# Designing a minibinder against a glutaredoxin family protein

The target was a glutaredoxin family protein from Oscillospiraceae. Its binding site consisted mostly of loops, with contributions from neighbouring helices.

Target sequence: MAEREAPVLAGTAPVRIYMMPGCSYCRSVKEFLRQGGISYEEINLAEDKAGQAFMESRGYTGLPVTVIGAEEIVGYNMPRIKAALGLSGANEVK

Starting binder, 91 residues: PSSRRVEIEASSVKELIRELREKLDDIEDLEIERDEKDGKVYYVLMFRLKNPIADGALRLKGKGMDIYVFRDSDGNPLILIKNPPDELEVQ

In the starting model, binder F70 and L80 both lay against target M20, while binder R71 made backbone-to-backbone hydrogen bonds with target T61 and L63. Binder D72, S73 and D74 gathered around target Y25.

Each mutant was made from, and compared with, the best design so far, called the template. All structures and outcomes were computed predictions, not laboratory measurements.

## 1. F70→T

Binder F70, on strand 5, rested against target M20, T61 and L63. Following F70→T, the binder was predicted to bind more weakly, and the change was dropped. The mutant could not be placed reliably on the target. Threonine probably covered too little of this largely nonpolar patch.

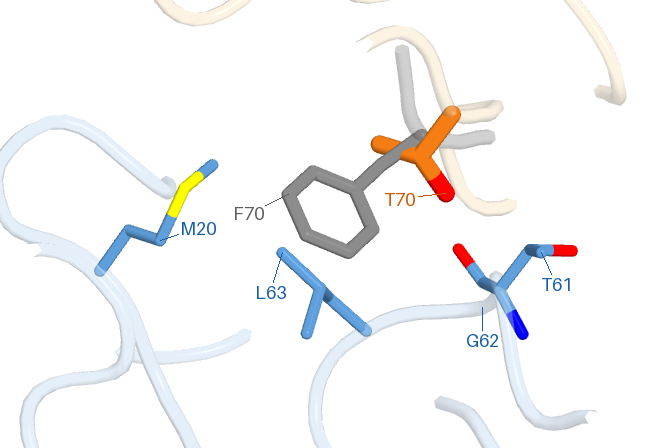
F70→T near target M20, T61 and L63, with the old side chain gray, the new one orange and target residues blue. Throughout, dashed lines are the polar contacts of just the one model drawn; the text counts only contacts that most of the models share.

## 2. D35→E

Binder D35, on strand 2, had no consistent contact with the target. The modelled interaction was essentially unaffected by D35→E, so the template stayed. The change preserved the negative charge, but the mutant's position was too uncertain to interpret.

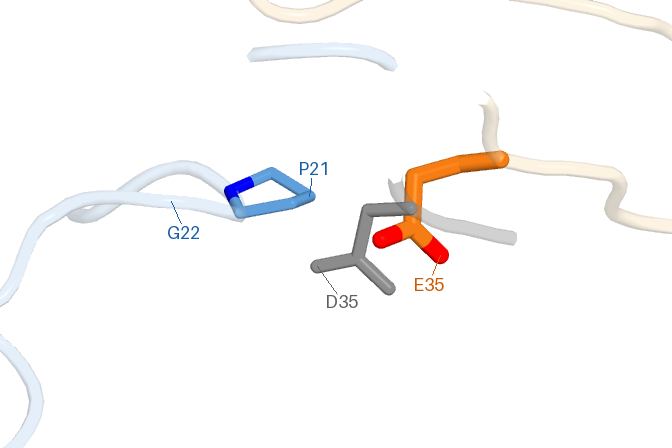
D35→E, shown with target P21 and G22.

## 3. E33→R

Binder E33, also on strand 2, only grazed target G22. With E33→R, predicted binding was far tighter, and this mutant became the template. Arginine lay against target P21 and G22, and binder Y42 gained a hydrogen bond to target E47. The longer side chain may have reached the loop better, although the charge reversal could also have mattered.

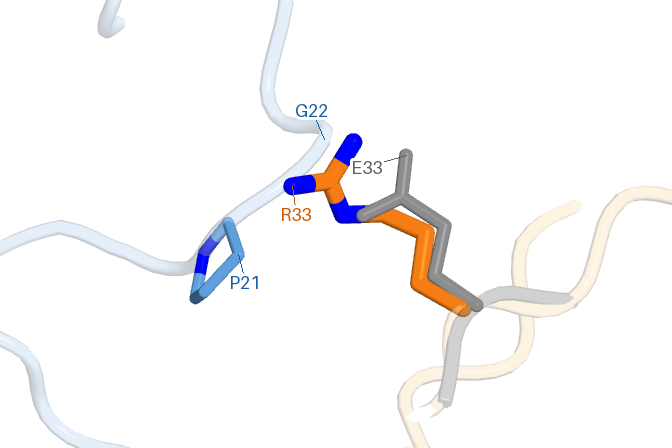
E33→R, shown with target P21 and G22.

## 4. Y68→E

Binder Y68, on strand 5, brushed target Q52. For predicted binding, Y68→E was harmful, and tyrosine was retained. Glutamate touched Q52 just as lightly. Binder K82 gained a hydrogen bond to that residue, but binder Y42 lost both its hydrogen bond and its packing with target E47, perhaps a poor exchange.

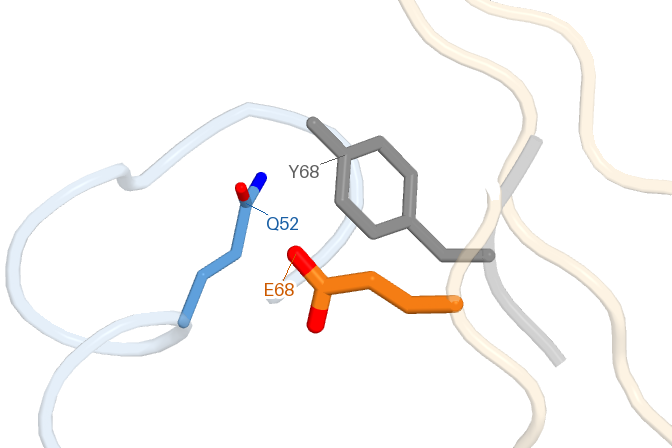
Y68→E, shown with target Q52.

## 5. M46→Q

Binder M46, on strand 3, sat against target G22. Following M46→Q, the binder was expected to bind far more weakly, and the change was discarded. No dependable arrangement of the complex emerged. Glycine leaves its backbone open to close packing, and a polar amide may have suited that spot less than a nonpolar side chain.

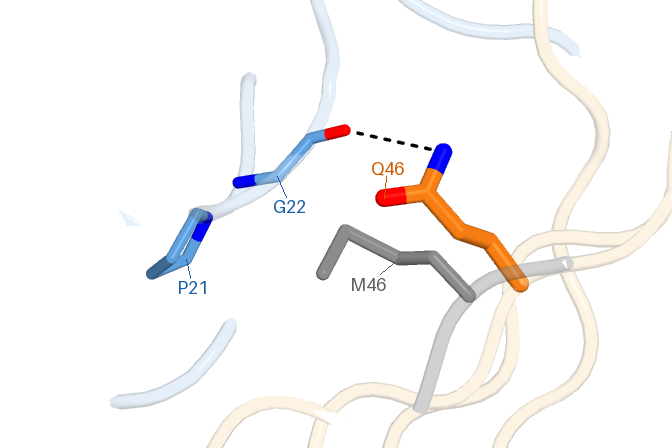
M46→Q, shown with target P21 and G22.

## 6. M46→Y

The same binder methionine, lying over target G22, was next replaced by tyrosine. The computed interaction suffered, leaving the template unchanged. Y46 made no lasting contact with the target, which suggested that its large, rigid ring fitted poorly against the loop.

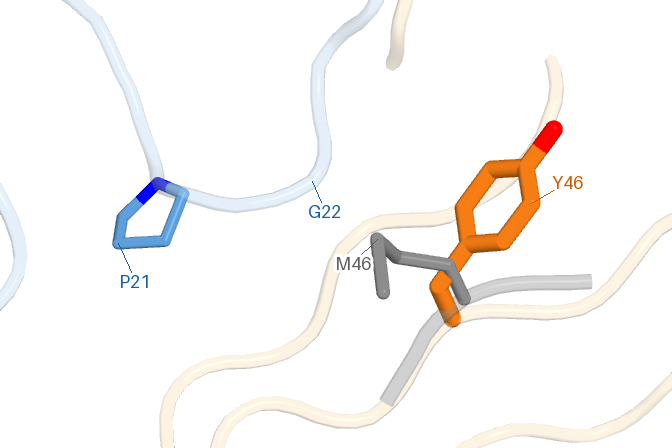
M46→Y, shown with target P21 and G22.

## 7. L80→K

Binder L80, on strand 6, contacted target M20 and A46. With L80→K, modelled binding was far looser, so leucine stayed. The mutant had no well-defined placement on the target. Burying a charge against two nonpolar side chains would be costly, a likely reason for the loss.

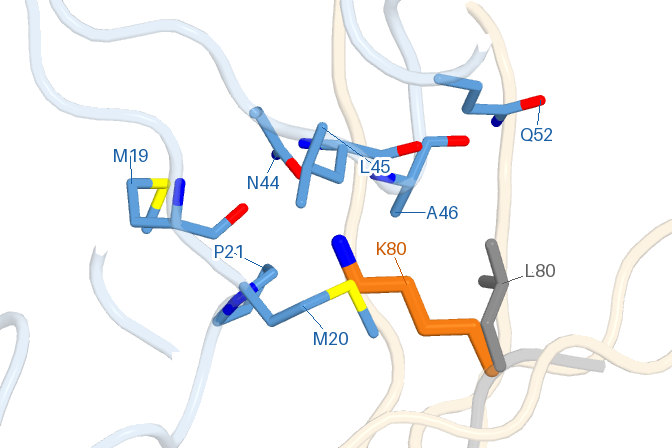
L80→K, with target residues including M20, L45 and A46.

## 8. R33→K

Binder R33 leaned on target P21 and G22. For predicted binding, R33→K was detrimental, and arginine was kept. Lysine held no regular target contact, and binder L78 lost its contact with target C23. New contacts from binder Y68 to target E56 and from binder K82 to target Q52 apparently did not compensate. Positive charge alone thus seemed insufficient: arginine's reach and flat guanidinium group probably mattered.

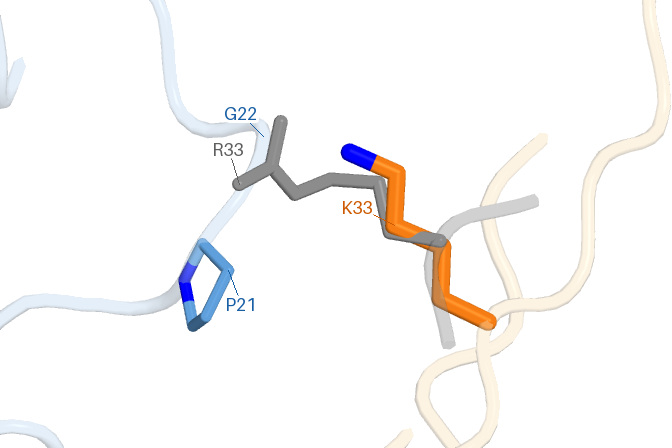
R33→K, shown with target P21 and G22.

## 9. V69→Q

Binder V69, on strand 5, made only glancing contact with target T61. Following V69→Q, the binder was predicted to bind more weakly, and the change was set aside. Glutamine also just skimmed T61. Binder Y68 gained packing and a hydrogen bond with target Q52, while binder L78 lost contact with target C23. Valine favours β-strands and may have supported this one better.

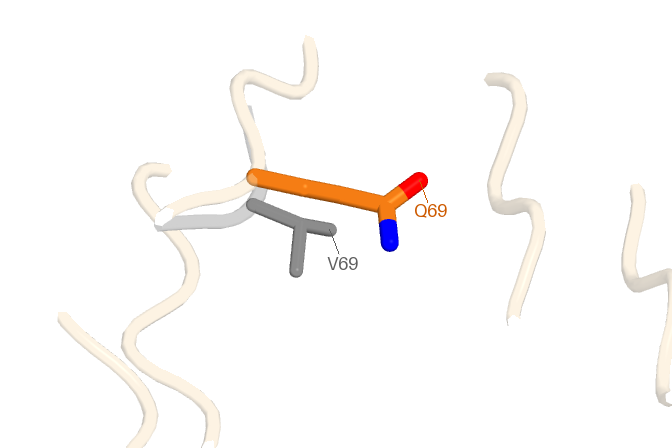
V69→Q, with no target residue near enough to draw.

## 10. K23→R

Binder K23, in helix 1, had no persistent target contact. The modelled interaction suffered greatly with K23→R, and the template stood. Arginine made no persistent contact either, so the contacts did not explain this result.

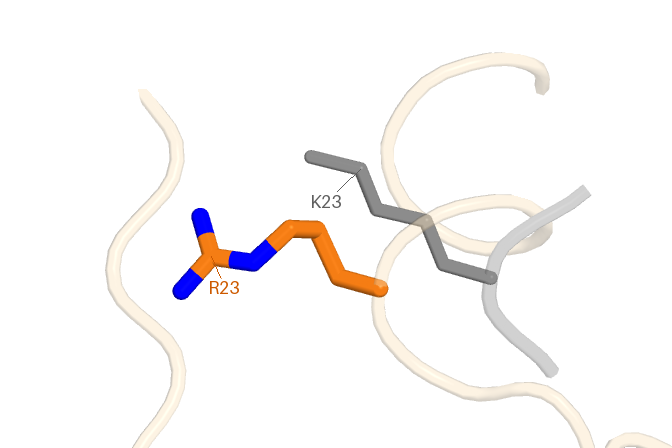
K23→R, with no target residue within drawing range.

## 11. V44→I

Binder V44, on strand 3, touched target M20. With V44→I, predicted binding was tighter, and the change joined R33 in the template. Isoleucine reached both M20 and P21 of the target, and binder K82 gained a hydrogen bond to target Q52. The extra carbon probably filled spare room while preserving the β-branched shape that suits a strand.

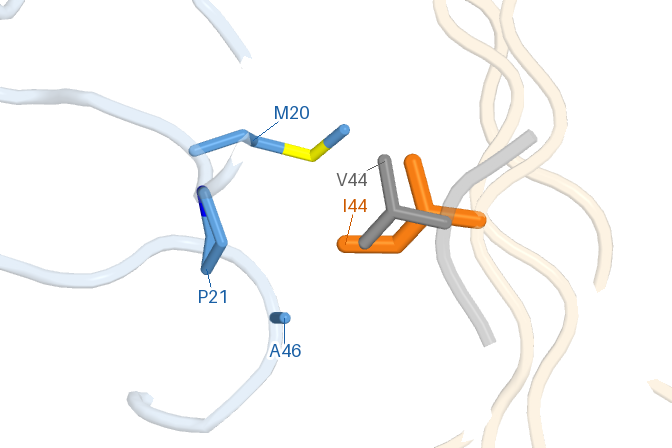
V44→I, shown with target M20, P21 and A46.

## 12. S73→E

Binder S73, in a loop, nestled against target Y25 and hydrogen-bonded to the backbone of target L63 and Y76. For computed binding, S73→E was very harmful, so serine remained. The mutant could not be positioned with confidence. A longer, charged side chain probably could not reproduce serine's close approach to the backbone.

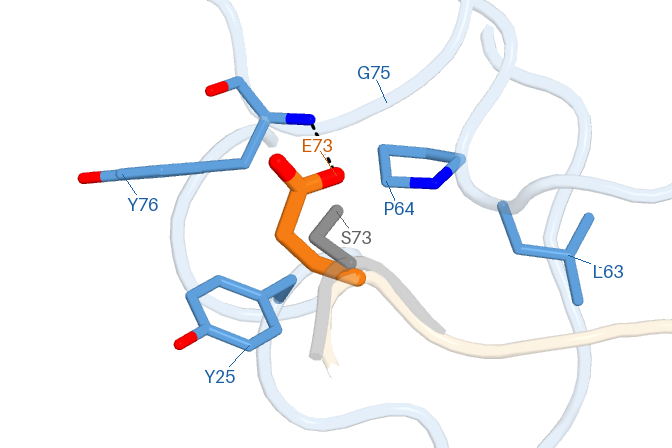
S73→E, with target residues including Y25, L63 and Y76.

## 13. V13→A

Binder V13, in helix 1, did not consistently touch the target. Following V13→A, the binder was expected to bind more weakly, and valine was retained. Alanine likewise lacked a stable contact, although binder I44 gained one with target A46, and binder Y68 and K82 with target Q52. These gains did not account for the outcome; poorer packing within the binder was one possibility.

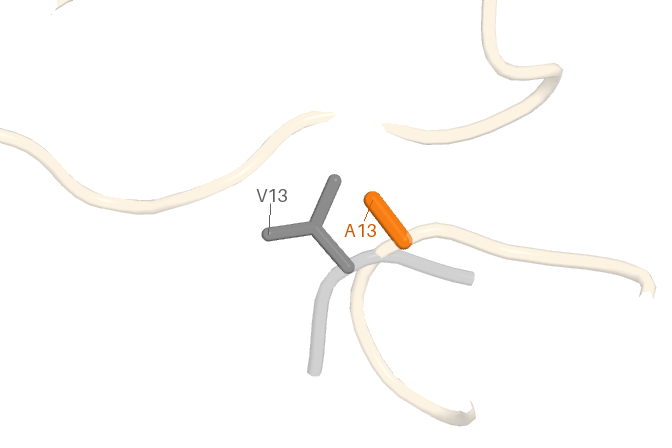
V13→A, with no target residue close enough to show.

## 14. S73→F

Binder S73, which touched target Y25 and bonded to the backbone of target L63 and Y76, was changed to phenylalanine. The predicted interaction suffered badly, and the change was rejected. The ring contacted target Y25, G75 and Y76 but could not make serine's hydrogen bonds. Together with S73→E, this suggested a need for a small hydrogen-bonding side chain.

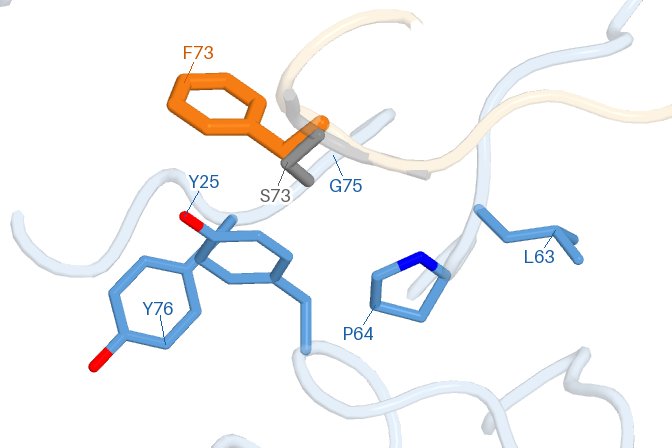
S73→F, with target residues including Y25, G75 and Y76.

## 15. M46→I

Binder M46 still rested on target G22. With M46→I, modelled binding was tighter, and this mutant became the template. Isoleucine kept the G22 contact, while binder S73 lost its hydrogen bond to target L63, so the contacts alone did not explain the gain. Compact, nonpolar and β-branched, isoleucine may have suited this strand better than methionine, glutamine or tyrosine.

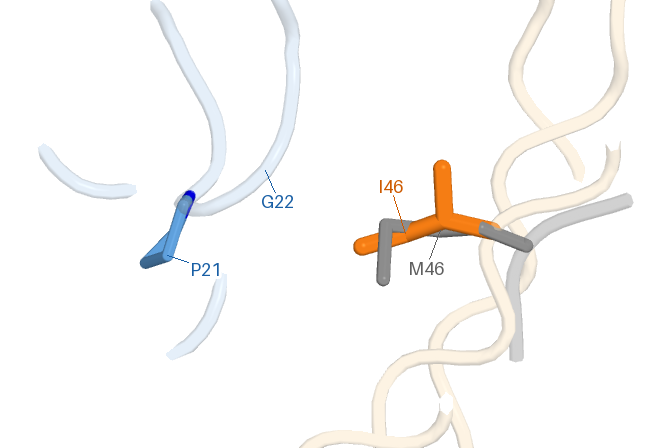
M46→I, shown with target P21 and G22.

## 16. I17→V

Binder I17, in helix 1, made no sustained target contact. For predicted binding, I17→V was essentially inconsequential, and it was not carried forward. Valine made no sustained contact either, and the binder seemed to tolerate one carbon fewer here.

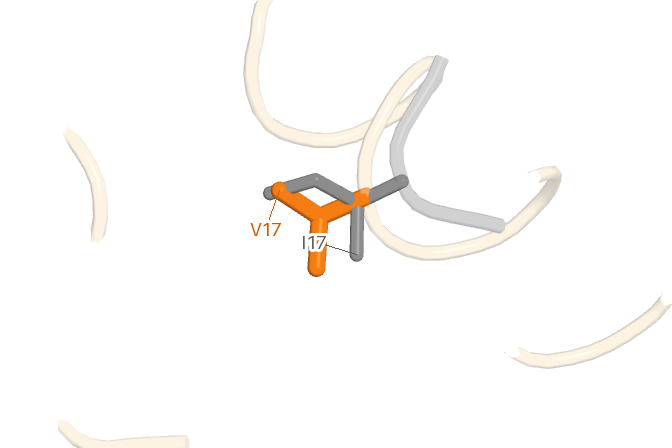
I17→V, with no target residue near enough to appear.

## What the target wanted from a binder

The best design combined E33→R, V44→I and M46→I, and was predicted to bind far better than the starting binder, with a confidently modelled interface.

Final sequence: PSSRRVEIEASSVKELIRELREKLDDIEDLEIRRDEKDGKVYYILIFRLKNPIADGALRLKGKGMDIYVFRDSDGNPLILIKNPPDELEVQ

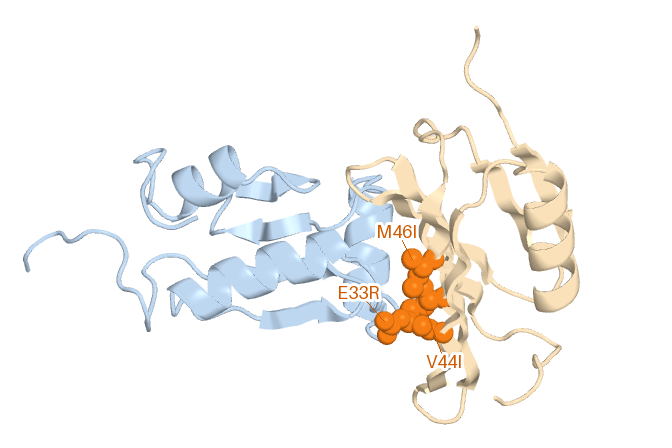
The final complex, with the target pale blue, the binder pale orange and the side chains that differ from the start as orange spheres.

The predictions favoured a nonpolar centre around target M20, formed by binder I44, F70, L78 and L80. Beside it, the target's P21–G22 loop was best served by arginine at binder position 33 and isoleucine at positions 44 and 46.

Polar contacts surrounded this centre. Binder R71 paired with the backbone of target T61 and L63, and the small binder S73 bonded to the backbone of target Y76. Binder Y42, D55, D74 and K82 hydrogen-bonded to target E47, T61, Y25 and Q52, respectively, although none of those four binder positions was varied.

In the binder, the predictions argued against a small polar residue at 70, lysine at 33 or 80, glutamine or tyrosine at 46, and larger side chains at 73. They also favoured keeping Y68, V69, V13 and K23, where the changes tried weakened predicted binding despite little or no direct contact with the target.